# Mutating an antibody Fv against methylated-DNA--[protein]-cysteine S-methyltransferase

The target, methylated-DNA--[protein]-cysteine S-methyltransferase: MLELKGTSFQKKVWDAIMNIPKGQVRTYKEIAVSIGHPNAYRAVASACKHNPYPIDIPCHRVVPIAGGLGNYLGVMNCERKKRLLEAEGVDVTLFKCLD

The starting Fv, numbered sequentially along each chain: VH: QVQLQESGPGLVKPSETLSLTCTVSGGSVSSGSYDWGWIRQPPGKGLEWIGSIFEFEFPYYNPSLKSRVTISVDTSKNQFSLKMNSMTAADTAVYYCARVDDIYDYSTGYYLGDYFDYWGQGTLVTVSS VL: QSALTQPPSVSGAPGQRVAISCTGSSALIGEENAVHWYQQLPRTAPKLLIYGNSKRPSGVPDRFSGSQSGTSASLVITGLQPEDEADYFCQSSLIPESLLVFGTGTKVTVL

Here is the predicted structure of the unmutated complex.
Amino acid sequence: MLELKGTSFQKKVWDAIMNIPKGQVRTYKEIAVSIGHPNAYRAVASACKHNPYPIDIPCHRVVPIAGGLGNYLGVMNCERKKRLLEAEGVDVTLFKCLD
Amino acid sequence: QVQLQESGPGLVKPSETLSLTCTVSGGSVSSGSYDWGWIRQPPGKGLEWIGSIFEFEFPYYNPSLKSRVTISVDTSKNQFSLKMNSMTAADTAVYYCARVDDIYDYSTGYYLGDYFDYWGQGTLVTVSS
Amino acid sequence: QSALTQPPSVSGAPGQRVAISCTGSSALIGEENAVHWYQQLPRTAPKLLIYGNSKRPSGVPDRFSGSQSGTSASLVITGLQPEDEADYFCQSSLIPESLLVFGTGTKVTVL
Repeated sequence: MLELKGTSFQKKVWDAIMNIPKGQVRTYKEIAVSIGHPNAYRAVASACKHNPYPIDIPCHRVVPIAGGLGNYLGVMNCERKKRLLEAEGVDVTLFKCLD
Repeated sequence: QVQLQESGPGLVKPSETLSLTCTVSGGSVSSGSYDWGWIRQPPGKGLEWIGSIFEFEFPYYNPSLKSRVTISVDTSKNQFSLKMNSMTAADTAVYYCARVDDIYDYSTGYYLGDYFDYWGQGTLVTVSS
Repeated sequence: QSALTQPPSVSGAPGQRVAISCTGSSALIGEENAVHWYQQLPRTAPKLLIYGNSKRPSGVPDRFSGSQSGTSASLVITGLQPEDEADYFCQSSLIPESLLVFGTGTKVTVL
């Protein structure tokens, strides 16, 4: 069990992300809805930016919306995120870099 | 040093759409590190946040204005824009663009919200027939 | 009601200390959100003065200081100078929705 420093909201986000199965993705909005805060997708994005344990909390499985890859750990790194998802079996041809 | 400059018409007729553009220099709207926001101030009154946009395509808005507002980014011109439909006299204000940064407390791990670190000069928009 | 309330005006003589309060609900001012402050000189754009409750950006004199306790924040100006005559606004975020809220504003008059 990871020892997480963050607000109760941040911890809910990270917990939801840890439950995304390998080979699947979720949008910021899907995460926000799943934790009971459907309009808080900007704060979900902030929690991904400040992810304390990359890989263990698999934020590369979180995409902004509608087939976009977006940021990885708060920076534009579409290609690294794409490679992580490909290694997990995601069909990245269904996604675009949002640059 | 990041600089922001608003441009657009100073006069809008009632019921029409306001369209403003903010040009960013000394930085990039396509940076993943910042949001980009619009704030307005009716003459002699206080400040009202209109909305902001992050990661180029994800706006979030003041609920009181959400139905009338669209914020977008044009990365090729290093600009972001505000459109506001159905303008009325109550919308007469100085409109500011600003860069939005977050504050993170490493000792608690808390994300503590957002603030506006650089502002444009502002542009007066008058709604009049 | 999600509002940040400030006194409409405060005044002081040159060299004196003035304080401006900013009060709100626990959803707007508390342990999980910070208060920021802006100075708006007459007929100019606002300028960031204090962020993260108490941090000063480069170029802001140390006679400006901020603090937060409970559901209240304070901006203190020591050694008041004529150029400090301006409007001052606090601002915070409603977390988690990320709604940005400005205070009602305080006019500082230098006597």

All structures and outcomes here come from comparing computer predictions of the interface, not from measurement.

## Step 1: VH E55I

VH Glu55, in CDR-H2, lies against target Tyr28 and Asn71 and hydrogen-bonds to both. With isoleucine there, the design ranks worse than the start, and no reliable complex is predicted. Isoleucine's side chain cannot form hydrogen bonds, which probably explains the loss.

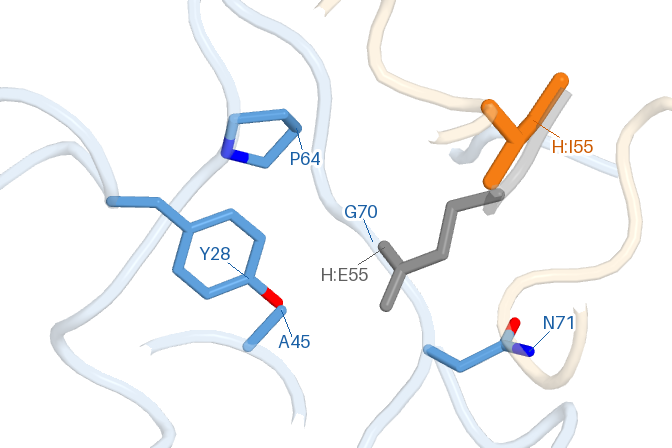
VH E55I is shown with the old side chain in gray, the new in orange, and target residues including Tyr28 and Asn71 in blue. In every panel, a dashed line is a polar contact in that particular model; the text follows the consensus of the predictions, so the two can differ.

## Step 2: VH Y104T

VH Tyr104, in CDR-H3, rests against target His50. Predicted affinity is far lower with threonine, and the Fv's placement becomes uncertain. A short, branched side chain probably cannot replace the broad contact of an aromatic ring.

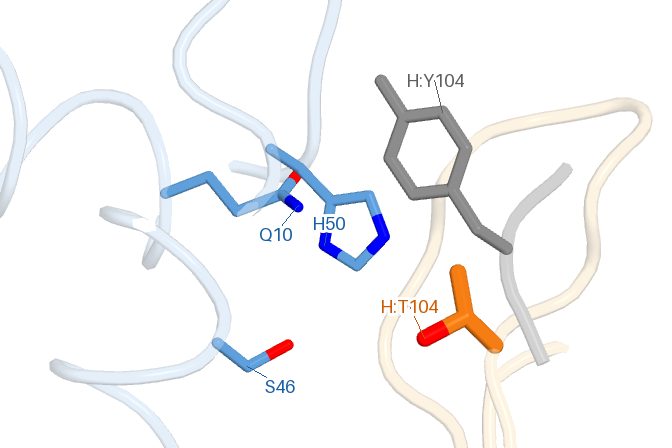
VH Y104T appears with target Gln10, Ser46 and His50.

## Step 3: VH F58Q, VH Y110K and VL S98N

VH Phe58 contacts target Pro64, Ile65 and Leu98; VH Tyr110 covers target Gly6 and Thr7; VL Ser98 meets target Arg42. The triple mutant ranks about the same, so the start remains the running best.

VH Gln58 touches target Tyr41 and Ile65 and hydrogen-bonds to the latter's backbone, while VH Lys110 keeps only target Thr7. VL Asn98 bonds to the backbone of target Asn39 and Arg42. New polar contacts may offset lost packing.

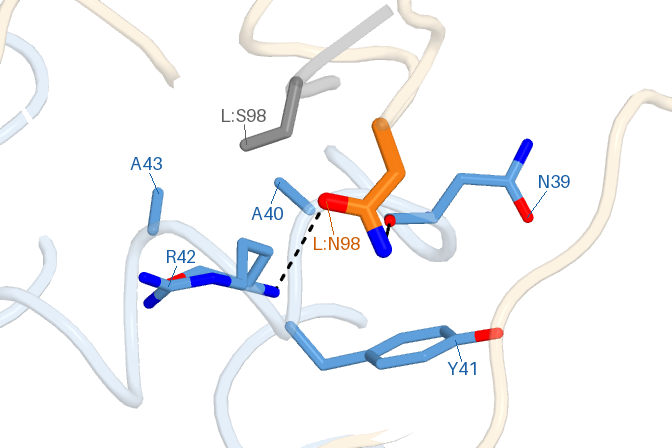
VL S98N is drawn with target residues Asn39 through Ala43.

## Step 4: VH S30P and Y111W

VH Ser30 grazes target Met76, and VH Tyr111 sits against Ser46 on a target helix. The pair underperforms in silico and gives no dependable pose. Proline may strain CDR-H1, or tryptophan may crowd the helix; their effects cannot be separated.

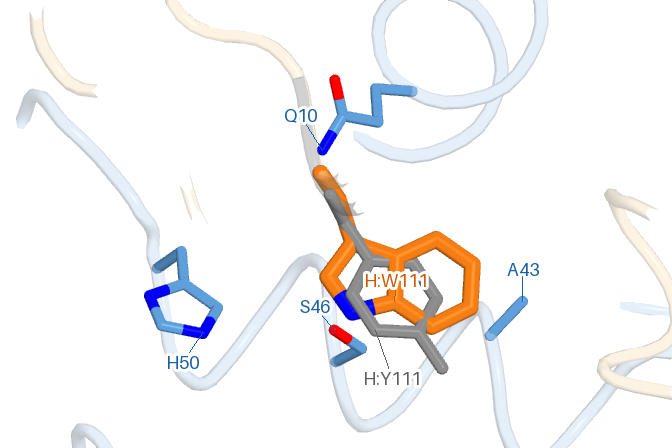
VH Y111W appears with target Gln10, Ala43, Ser46 and His50.

## Step 5: VH G32T, E55R and Y111S

The backbone of VH Gly32 hydrogen-bonds to target Asn71, VH Glu55 bonds to target Tyr28 and Asn71, and VH Tyr111 contacts target Ser46. These mutations are predicted to be very harmful, leaving no trustworthy structure. Added bulk at 32, reversed charge at 55 and the missing ring at 111 could each contribute.

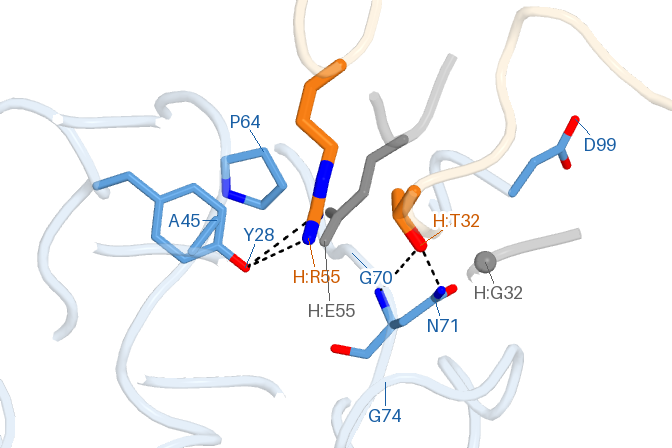
VH E55R and G32T are shown with target residues including Tyr28 and Asn71.

## Step 6: VH P59T, T108S and Y110K

VH Pro59 bonds through its backbone to target Tyr41. VH Thr108 only brushes target Lys5 and Gly6, while VH Tyr110 lies on target Gly6 and Thr7. The combination outperforms the start in silico and becomes the running best.

VH Thr59 and Lys110 preserve the old contacts, and VH Ser108 gains a backbone-to-backbone hydrogen bond with target Gly6. Elsewhere, VL Glu32 bonds to the backbone of target Ser8, and VH Phe58 trades target Leu98 for Tyr28 and Tyr41. Unbranched serine may let CDR-H3 settle closer, but no single mutation can take the credit.

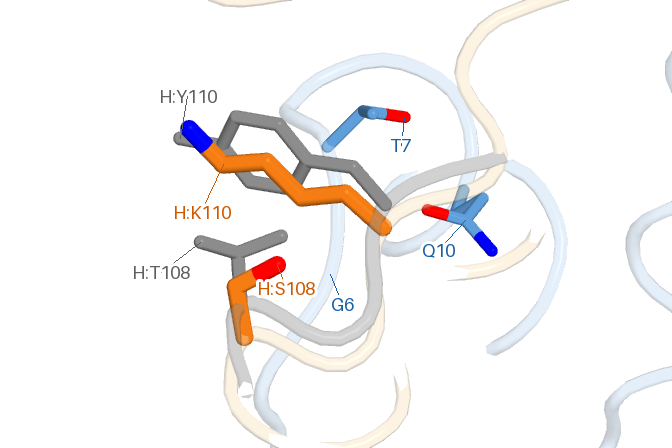
VH Y110K and T108S appear with target Gly6, Thr7 and Gln10.

## Step 7: VH S30D and S108R

VH Ser30 lies at the edge of target Met76, and VH Ser108 holds the backbone bond to target Gly6. The double mutant ranks far worse than the running best and cannot be placed with confidence. A charge beside methionine, or a long arginine against the target loop, may be responsible.

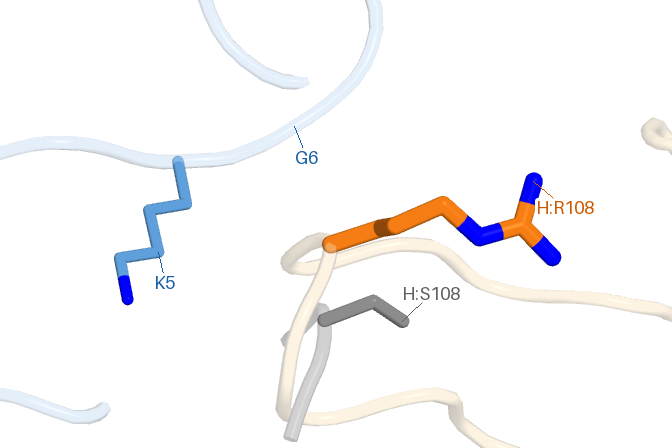
VH S108R is drawn with target Lys5 and Gly6.

## Step 8: VH S31P, G32L and D102N

VH Ser31 skims target Met76, and VH Gly32 bonds to target Asn71. VH Asp102 forms a salt bridge with target Lys49 and a hydrogen bond with target His50. Predicted affinity is much lower after these mutations, and the pose is unresolved. Neutral asparagine cannot keep a salt bridge, though distortion of CDR-H1 is also plausible.

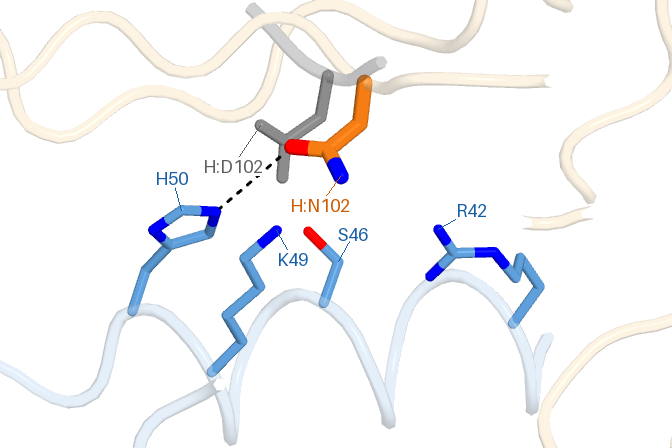
VH D102N appears with target Arg42, Ser46, Lys49 and His50.

## Step 9: VH S31N, G32Y and S108T

VH Ser31 lightly touches target Met76, while VH Gly32 and Ser108 bond through their backbones to target Asn71 and Gly6, respectively. This variant underperforms badly in silico, with no reliable contacts to inspect. Threonine at 108 allowed a defined complex at the start, so suspicion falls more on CDR-H1, especially the bulky tyrosine.

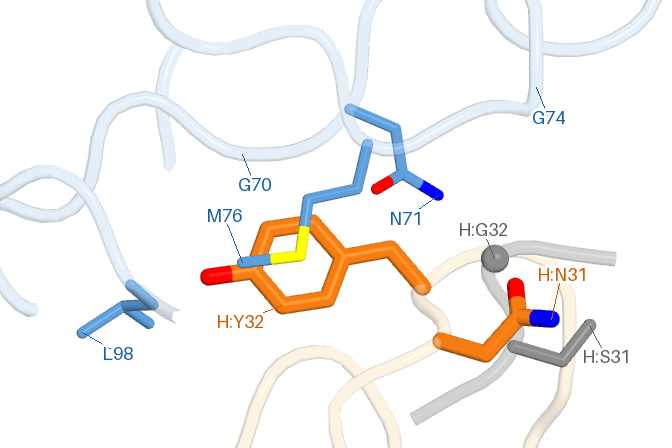
VH G32Y and S31N are shown with target residues including Asn71 and Met76.

## Step 10: VH F58L

In the running best, VH Phe58 contacts target Tyr28, Tyr41, Pro64 and Ile65. Leucine is predicted to be very helpful and is carried forward.

VH Leu58 keeps all of these except target Tyr41 and adds none, so the contacts alone do not explain the gain. A smaller aliphatic side chain may fit this hydrophobic patch more comfortably than a rigid ring.

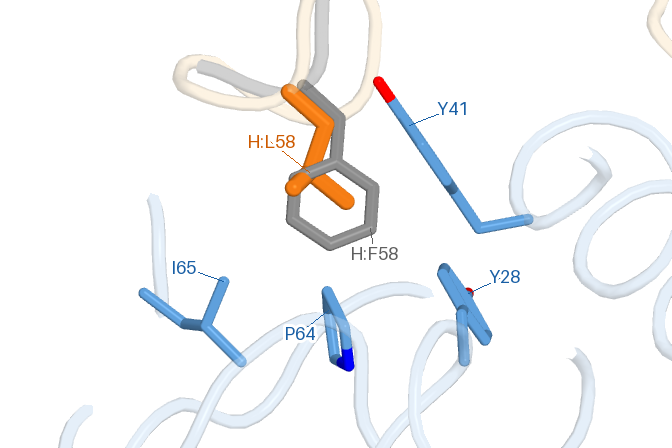
VH F58L is drawn with target Tyr28, Tyr41, Pro64 and Ile65.

## Step 11: VH S33E and VL A34G

VH Ser33 grazes target Lys49 and Gly74, and VL Ala34 has no consistent contact with the target. The pair ranks better and joins the running best.

Neither new residue gains a contact. Instead, VH Ser31 forms a backbone-to-backbone bond with target Met76 and VL Glu97 meets target Asn39, while VH Asp114 loses its salt bridge to target Arg42. The benefit may be indirect, through small loop adjustments.

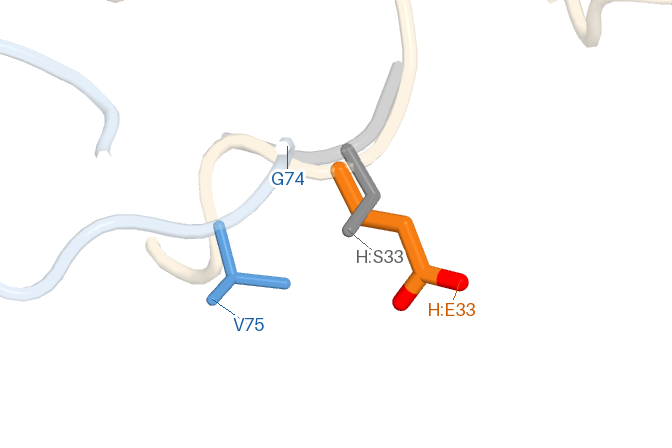
VH S33E appears with target Gly74 and Val75.

## Step 12: VH L58Q

VH Leu58 nestles against target Tyr28, Pro64 and Ile65. With glutamine, predicted affinity is lower. Of those contacts only Pro64 remains, and VH Gly109 loses its bond to target Gln10. A polar amide seems to suit this patch less well than leucine does.

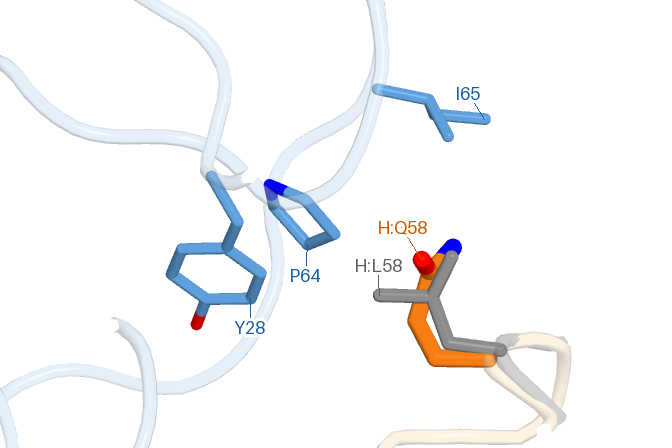
VH L58Q is shown with target Tyr28, Pro64 and Ile65.

## Step 13: VH G32E

VH Gly32 offers target Asn71 a backbone hydrogen bond. Glutamate here ranks far worse. It presses against Asn71 without that bond, and VH Ser31 and Phe56 lose their contacts with target Met76. New interactions with target Lys49 do not compensate, suggesting that the added side chain displaces a closely fitted loop.

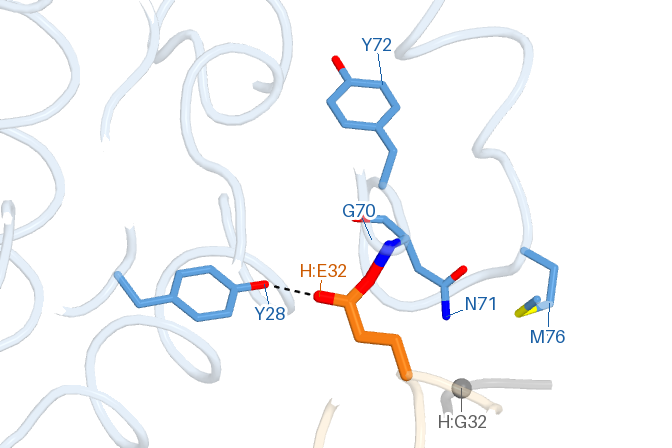
VH G32E appears with target residues including Tyr28, Asn71 and Met76.

## Step 14: VH L58Q and VL L99I

VH Leu58 contacts target Tyr28, Pro64 and Ile65, whereas VL Leu99 has no lasting target contact. Together the mutations are predicted to be very harmful.

VH Gln58 again keeps only target Pro64, and now both VH Ser108 and Gly109 lose their backbone bonds to the target. The drop exceeds that of step 12, so VL Ile99 may unsettle CDR-H3 indirectly.

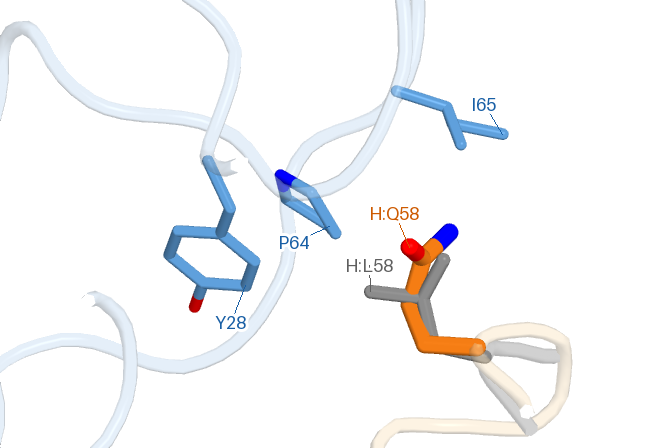
VH L58Q is drawn with target Tyr28, Pro64 and Ile65.

## Step 15: VH G32F

Phenylalanine replaces VH Gly32, whose backbone bonds to target Asn71. The design underperforms the running best by a wide margin in silico.

The ring reaches target Asn71, Val75 and Met76, but glycine's hydrogen bond disappears, as do those from VH Ser31 and Glu55 to the target backbone. Since acidic and aromatic replacements both fare poorly, this position probably needs glycine's small size or backbone freedom.

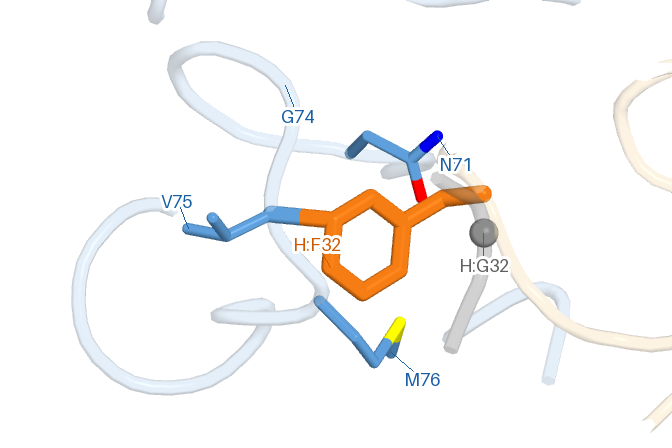
VH G32F appears with target Asn71, Gly74, Val75 and Met76.

## Step 16: VH G109K

The backbone of VH Gly109 hydrogen-bonds to target Gln10. Lysine is predicted to be harmful. It loses the bond and only skims target Thr7, while VH Phe56 shifts from target Met76 and Asp99 toward Pro64, Ile65 and Gly68. Accommodating the side chain may alter how the whole Fv sits.

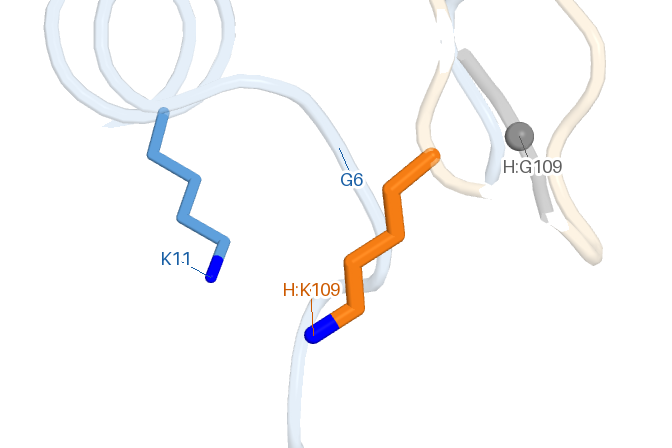
VH G109K is shown with target Gly6 and Lys11, with the old binder overlaid on the new pose.

## Step 17: VH L58Q and D101E

VH Leu58 lies on target Tyr28, Pro64 and Ile65, and VH Asp101 just reaches target Lys49. Predicted affinity is far lower for this pair.

The longer VH Glu101 forms a salt bridge with target Lys49, but the losses of step 12 recur. The contacts do not explain why the pair ranks below L58Q alone.

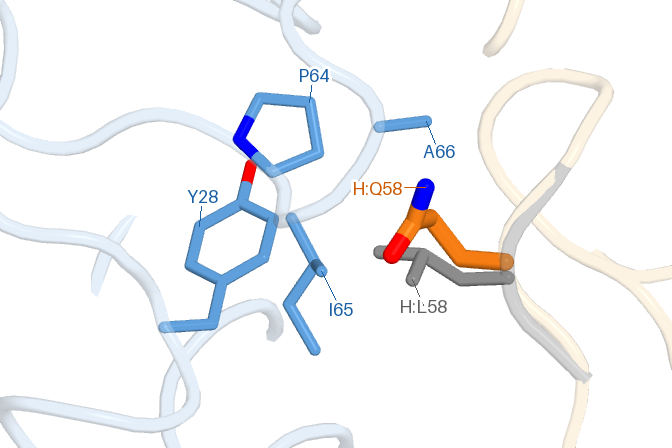
VH L58Q appears with target Tyr28, Pro64, Ile65 and Ala66.

## The resulting design

The best design comes from step 11 and carries VH S33E, F58L, P59T, T108S and Y110K with VL A34G. It ranks far better than the start, and its interface is predicted with confidence.

Its sequence: VH: QVQLQESGPGLVKPSETLSLTCTVSGGSVSSGEYDWGWIRQPPGKGLEWIGSIFEFELTYYNPSLKSRVTISVDTSKNQFSLKMNSMTAADTAVYYCARVDDIYDYSSGKYLGDYFDYWGQGTLVTVSS VL: QSALTQPPSVSGAPGQRVAISCTGSSALIGEENGVHWYQQLPRTAPKLLIYGNSKRPSGVPDRFSGSQSGTSASLVITGLQPEDEADYFCQSSLIPESLLVFGTGTKVTVL

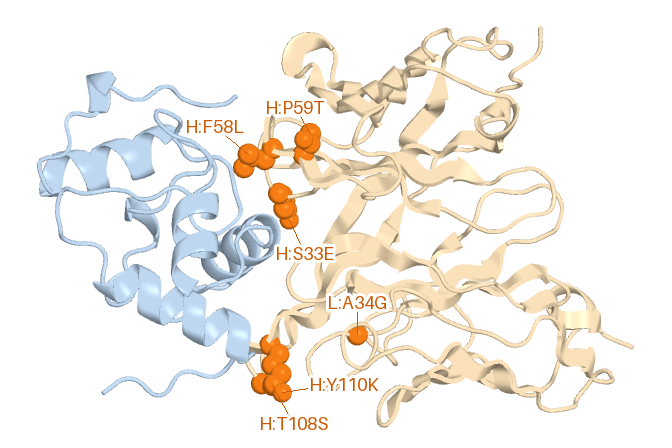
The final complex shows the target in pale blue and the binder in pale orange, with side chains that differ from the start as orange spheres.

## What this target wants from a binder

The predictions favor leucine at VH 58, over phenylalanine or glutamine, against target Tyr28, Pro64 and Ile65. They also favor a hydrogen-bonding glutamate at VH 55 for target Tyr28 and Asn71, and an aromatic ring at VH 104 for target His50. Glycine is preferred at VH 32 and 109, where the backbone bonds to target Asn71 and Gln10.

The modelled interface also uses VH Asp102 against target Lys49, VH Ser108 against target Gly6 and VH Tyr111 against target Ser46, although these were changed only in combinations. VH Asp35, which pairs with target Arg42, and the nonpolar contacts of VH Phe54, VH Phe56 and VL Pro96 remain untested.

The predictions argue against adding side chains at the two glycines, removing the polar group at VH 55 or shrinking VH 104. Extra packing or a new salt bridge does not rescue predicted affinity in the variants that give up backbone hydrogen bonds.